Q: The target is the bacterial energy transducer TonB: MRPPVQATVPAPPAPVPAAPAPAAVPMPQAPDPALEASYRDRIRQAVDAHKHYPRMARRLGVEGRVVLAFTLRADGRLAGVRVAESSGSELLDEAALQAVRDAAPFPPFPEGVGRERWDFTLPLYFALDS

The starting nanobody, numbered sequentially along its chain, is: QVQLVESGGGLVQAGGSLRLSCAASGATSSLYNITWFRQAPGKEREFVAAVALKIGITTYLPSVKGRFTISRDNAKNTVYLQMSSLKPEDTAVYYCGGNTPDPRDPDKYKRYWGQGTQVTVSS

In silico complex, binder last:
């Protein structure tokens, strides 16, 4: 089980004054955590669906874990991807990068997220178990 | 079934050399590859070196390339990892792994592991 990348800004504690609330000033909205978690799962699933075990890595029995870091724009376009932690194999690292590129563009961010950009960290695993 | 047994680990000074062996027995003609991995304390297991047995192609973790050499002796069904210019960061338990096709599912492989051999490189 792997923890997703989470939005990190807590709502500030705000003791409410006894006076009536100021008229109708909109409060900044925190992102809905369920909405963000659902989107992260969709991203993970899309990348996994485009992951292909390189033929030569399979023949060599090379296994590993690649951690990718990438940024999406609100419209779902990929703004960049890099290897955050290498598997030790250029074959697997390149396959992981290609999986993200092939999955792009991703779905647009759901309404209510309120982000223009969103940074993701995603582990991809390559294993030859049966 | 295939069994893999590693040997050749030990304690060595930095700059030294060791040769690890991975001896295969059983249905060895079905092995596609032998791959060395290592795992240091507190770290995930990492790929070190591999040989594709049918075609002889090899690959190496970049940090060991030029220092480690994988080779094989087909008569003994043994794959060697020659380690030279050892550094303390090479300290780990070294495992050999191998794959055969899975006879029940042609899209899957059966993975075999040895028990591991400790390599310790002191300063």
């Amino acid at each position: 089980m792997r923890p997703p990348v989470q939005a990190t800004v807590p709502a500030p504690p705000a003791p409410v004054p006894a006076a009536p609330a100021p008229a109708a000033v909109p409060m900044p909205q925190a992102p809905d955590p369920a909405l963000e978690a659902s989107y992260r799962d969709r991203i993970r699933q899309a990348v996994d669906a485009h992951k292909h075990y390189p033929r030569m890595a399979r023949r060599l029995g090379v296994e590993g874990r690649v951690v990718l870091a990438f940024t999406l724009r609100a419209d779902g376009r990929l703004a960049g991807v890099r290897v955050a932690e290498s598997s030790g194999s250029e074959l697997l690292d390149e396959a992981a990068l290609q999986a993200v590129r092939d999955a792009a563009p991703f779905p647009p961010f759901p309404e209510g997220v309120g982000r223009e950009r969103w940074d993701f960290t995603l582990p991809l695993y390559f294993a030859l178990d049966s | 079934q295939v069994q893999l047994v590693e040997s050749g680990g030990g304690l060595v000074q930095a700059g030294g050399s060791l040769r690890l062996s991975c001896a295969a027995s059983g249905a060895t003609s079905s092995l596609y590859n032998i791959t060395w991995f290592r795992q240091a304390p507190g770290k995930e297991r990492e790929f070190v070196a591999a040989v594709a047995l049918k075609i002889g192609i090899t690959t190496y973790l970049p940090s060991v390339k030029g220092r480690f050499t994988i080779s094989r002796d087909n008569a003994k069904n043994t794959v060697y990892l020659q380690m030279s210019s050892l550094k303390p960061e090479d300290t780990a338990v070294y495992y050999c792994g191998g794959n055969t096709p899975d006879p029940r599912d042609p899209d899957k492989y059966k993975r075999y592991w040895g028990q591991g051999t400790q390599v310790t490189v002191s300063s």

All structures and binding effects here are model predictions, not experimental findings.

Does N99T in the binder's CDR3 do anything to binding at all?

A: Yes, predicted binding weakens sharply. N99 rests against target L128, whereas the threonine variant cannot be placed reliably, so contacts offer no explanation. The starting design remains the incumbent, the best so far.

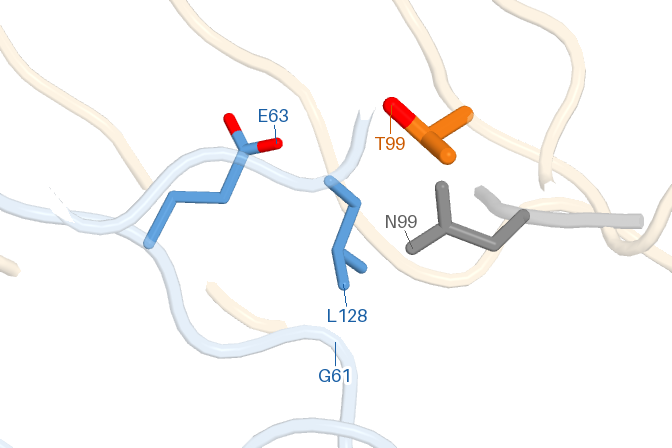
N99T, with the old side chain gray, the new one orange, and target G61, E63 and L128 blue. These views use one predicted model apiece and draw its polar contacts as dashes; the description keeps to bonds found in a majority of the models.

Q: Pick the right word for binding with K54N, in CDR2: stronger or weaker?

A: Neither; it is predicted to be about equal, so the incumbent stays. Both side chains only graze target R59, though binder A52 loses contact with target L60.

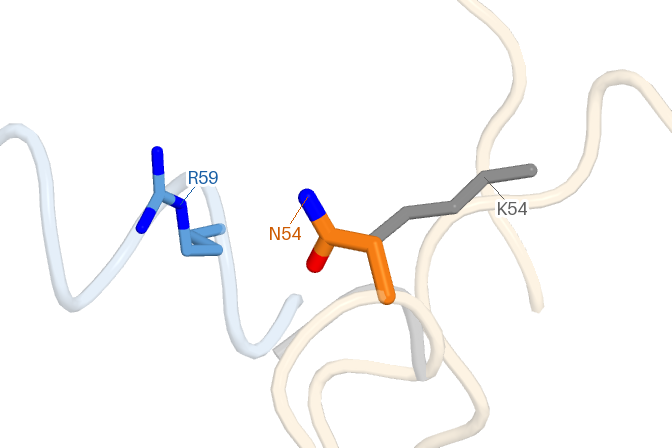
K54N beside target R59.

Q: How would binding shift if CDR2 took on A50I?

A: It is expected to weaken greatly. A50 sits against target L60, and isoleucine yields no trustworthy complex. The larger, branched side chain may not fit.

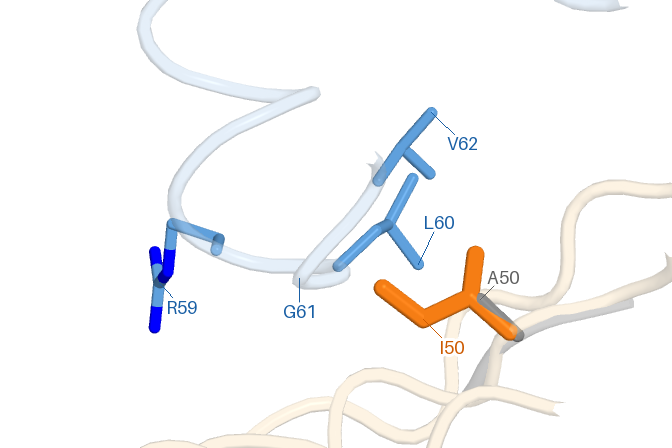
A50I laid onto the incumbent's pose, with target R59, L60, G61 and V62.

Q: Does N99D do anything to binding?

A: Yes, modelled binding is far weaker, with no dependable pose. Aspartate resembles asparagine in shape, but its charge may be unwelcome beside the target's nonpolar L128.

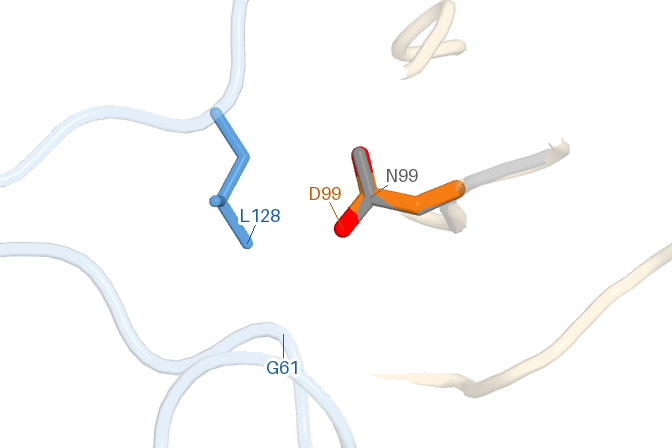
N99D overlaid on the incumbent's pose, with target G61 and L128.

Q: Stronger or weaker with R111K, in CDR3?

A: Much weaker, in the prediction. R111 forms a salt bridge with target E63 and a hydrogen bond to the target's G61 backbone. Lysine keeps the charge yet gives no reliable complex, suggesting that arginine's reach and forked tip matter.

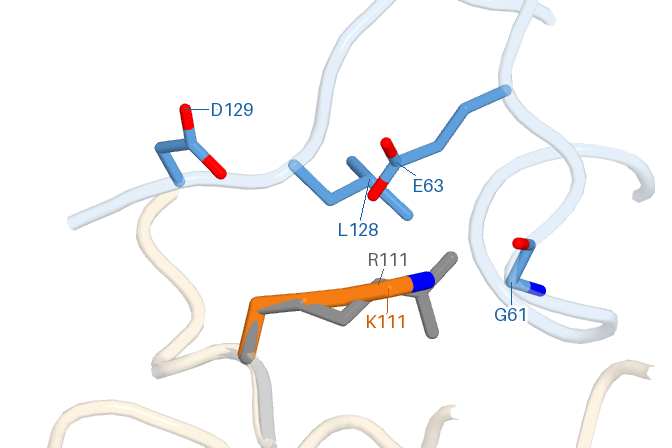
R111K laid onto the incumbent's pose, with target G61, E63, L128 and D129.

Q: How would binding shift with T35G, in CDR1?

A: It is predicted to fall steeply. T35 hydrogen-bonds to the target backbone at L60 and G61. The glycine variant finds no convincing placement, plausibly because that hydroxyl is gone.

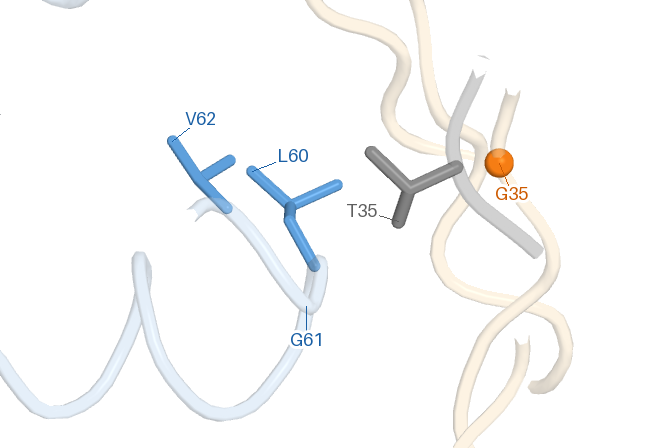
T35G near target L60, G61 and V62.

Q: Does D107G, in CDR3, change binding at all?

A: Yes, predicted binding strengthens, and this becomes the incumbent. D107 only brushes target R58, and glycine has no lasting contact, while binder P62 now meets target G88. The loop may benefit from flexibility or losing a charge, but the contacts don't settle it.

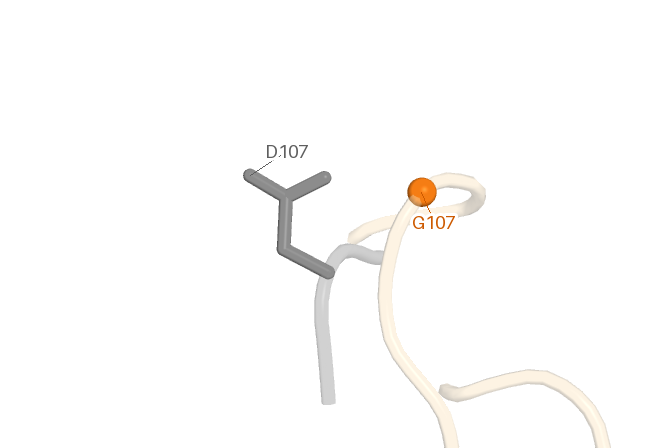
D107G, with no target residue close enough to be drawn.

Q: On that incumbent, which word fits N33V in CDR1: stronger or weaker?

A: Weaker, by a wide predicted margin. N33 hydrogen-bonds to the target backbone at R58 and R59, near a helix end. Valine's side chain cannot do that, which may be why no credible complex emerges.

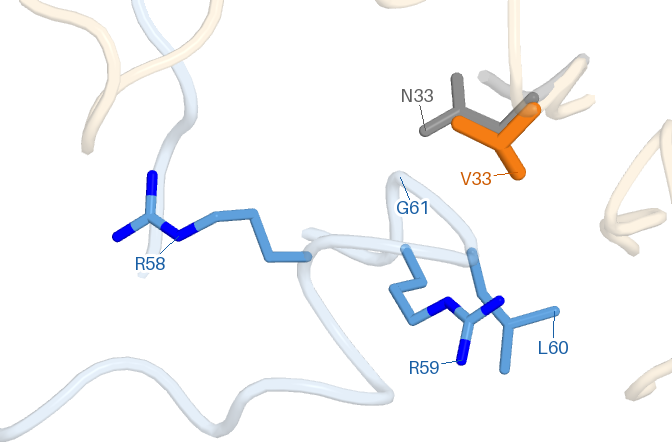
N33V overlaid on the incumbent's pose, with target R58, R59, L60 and G61.

Q: How would binding respond to R111T?

A: It is expected to drop heavily, and the pose is uncertain. Short, neutral threonine presumably cannot replace arginine's bonds to target G61 and E63.

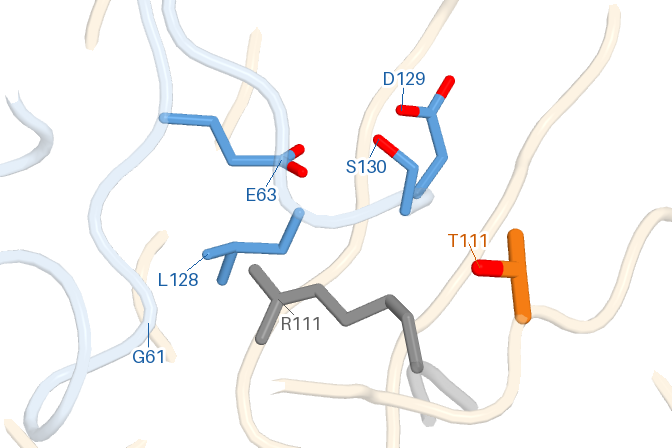
R111T with target G61, E63, L128, D129 and S130.

Q: Does N99Y make any difference?

A: Yes, computed binding is much weaker. In this incumbent N99 lightly touches target R58, G61 and L128. Tyrosine gives no reliable placement, perhaps because its ring crowds that space.

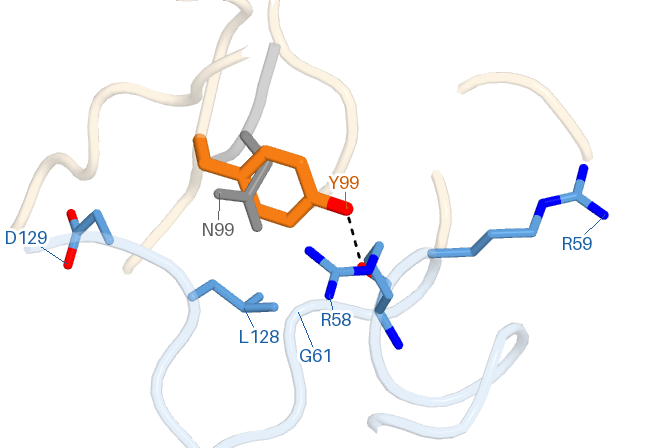
N99Y among target R58, R59, G61, L128 and D129.

Q: Stronger or weaker with N33P?

A: Far weaker, as modelled. Proline still meets target L60 but loses asparagine's hydrogen bonds, and binder T35 loses its bond to target G61. New contacts, such as binder Y32 with target R59, apparently don't compensate.

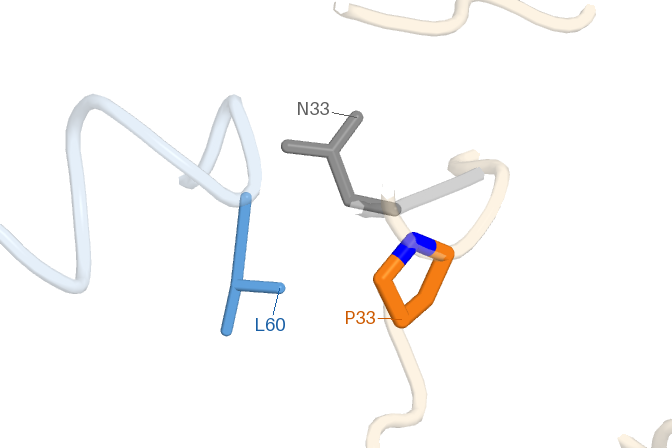
N33P beside target L60, with the old binder laid onto the new pose.

Q: How would binding shift with N33G instead?

A: It is predicted to weaken greatly. Glycine merely skims target R59 and L60, without the old hydrogen bonds, and binder I55 and T59 lose their respective contacts with those residues. Binder N99 gains a bond to the target's R58 backbone, seemingly a poor substitute.

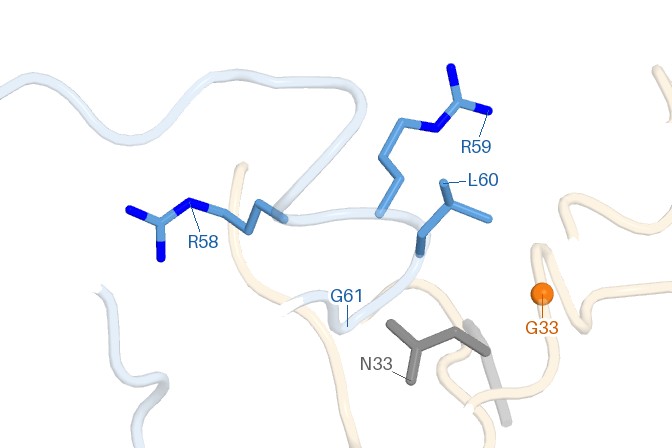
N33G with target R58, R59, L60 and G61.

Q: Does the CDR1 replacement Y32Q do anything to binding?

A: Yes, modelled binding strengthens, making Y32Q/D107G the incumbent. Either side chain only grazes target R59, so the benefit may be indirect: binder N33 gains contact with target G61, and binder N99 settles against target L128.

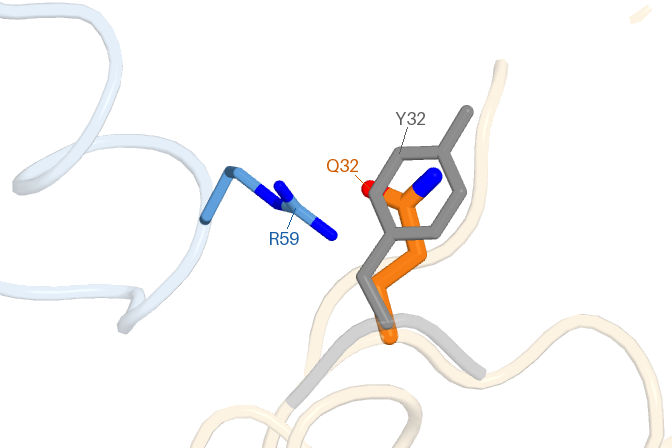
Y32Q beside target R59.

Q: Pick the word for T59A, in CDR2: stronger or weaker?

A: Neither; the prediction is about level, and T59 stays. Threonine leans on target L60 while alanine hardly reaches it, suggesting that this contact contributes little.

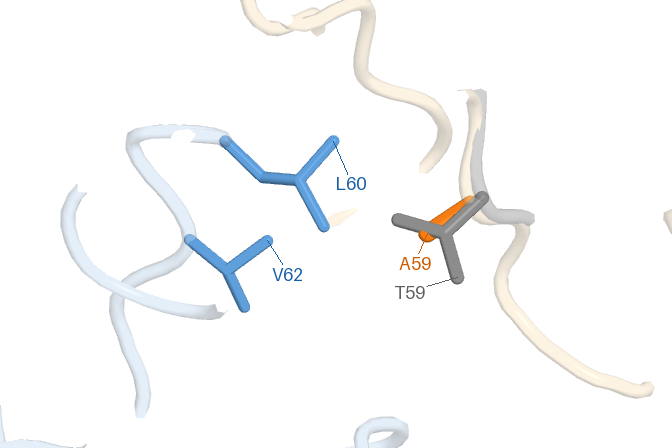
T59A near target L60 and V62.

Q: How would binding shift if the current incumbent took on N99T?

A: It is predicted to strengthen, and the replacement is kept. Threonine preserves the contact with target L128. Binder Y109 gains a hydrogen bond to target R58 and binder F47 reaches target G88, though binder R111 lies less snugly against target E63. The same replacement fares very badly in the first step, so its value appears to depend on Y32Q, D107G or both.

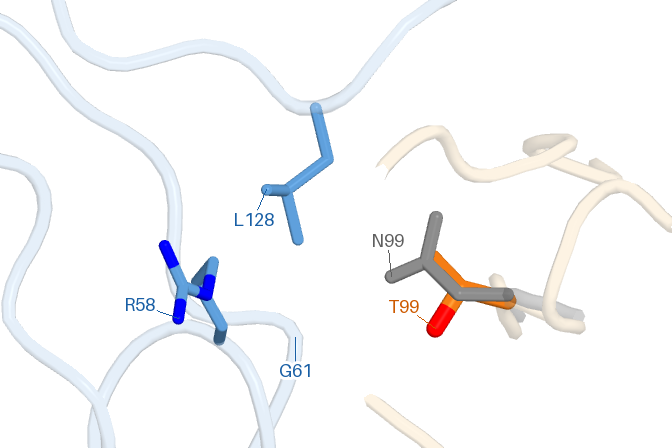
N99T with target R58, G61 and L128.

Q: Does N33P do anything in this new background?

A: Yes, it again weakens predicted binding severely, now without a dependable pose. Asparagine's bonds to the target's R58 and R59 backbone still seem necessary.

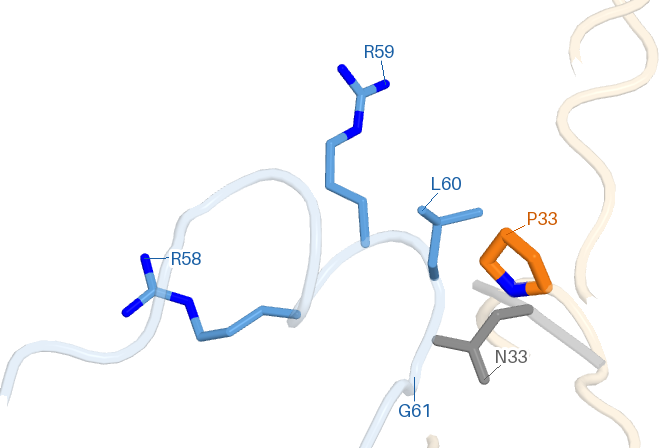
N33P laid onto the incumbent's pose, with target R58, R59, L60 and G61.

Q: And A50I here: stronger or weaker?

A: Much weaker again, by prediction. Alanine's fit against target L60 gives way to an uncertain complex, consistent with there being little spare room.

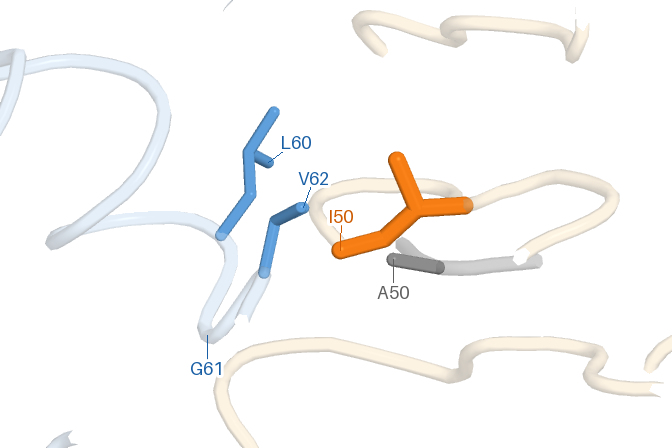
A50I near target L60, G61 and V62.

Q: How would binding shift with T58I, in CDR2?

A: It is expected to stay about the same, so the incumbent stands. Binder T58 scarcely reaches target L60, and isoleucine holds no steady contact. Binder I57 gains contact with target M56, and the binder's Y109 backbone bonds to target S130, without evident benefit.

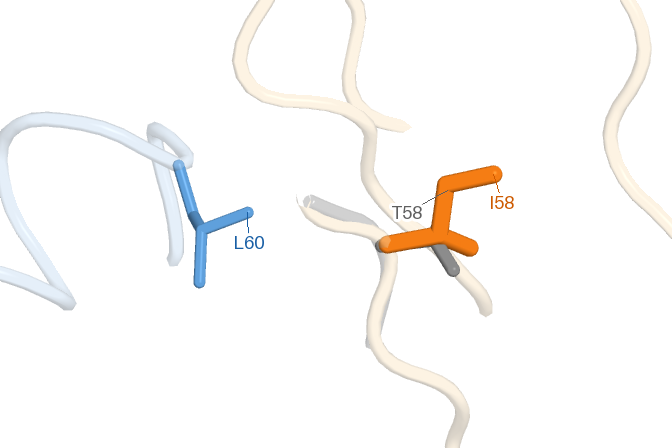
T58I beside target L60.

Q: Which design is best overall?

A: Y32Q/N99T/D107G is predicted to bind far better than the start, with moderate confidence in its interface. Its sequence is: QVQLVESGGGLVQAGGSLRLSCAASGATSSLQNITWFRQAPGKEREFVAAVALKIGITTYLPSVKGRFTISRDNAKNTVYLQMSSLKPEDTAVYYCGGTTPDPRDPGKYKRYWGQGTQVTVSS

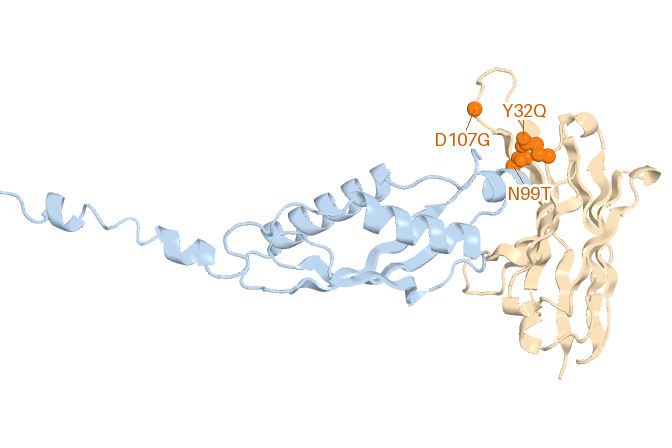
The final complex, with the target pale blue, the binder pale orange and Y32Q/N99T/D107G as orange spheres.

Q: What does this target want from a binder?

A: The predictions favor polar side chains that hydrogen-bond to the target backbone from R58 to G61: binder N33, T35 and R111, with that arginine also pairing with target E63. They favor a small residue at binder position 50, against target L60. Binder Y109 against target R58 and the framework contacts of F37, E44 and F47 also support the modelled interface, though no step tests them.

Predicted gains come from binder positions with light contacts: glutamine at 32, glycine at 107 and, with those present, threonine at 99 beside target L128. The predictions argue against removing the hydrogen-bonding groups at 33 or 35, swapping R111 even for lysine, or adding bulk at 50. Aspartate and tyrosine at 99 are also disfavored in the backgrounds tried.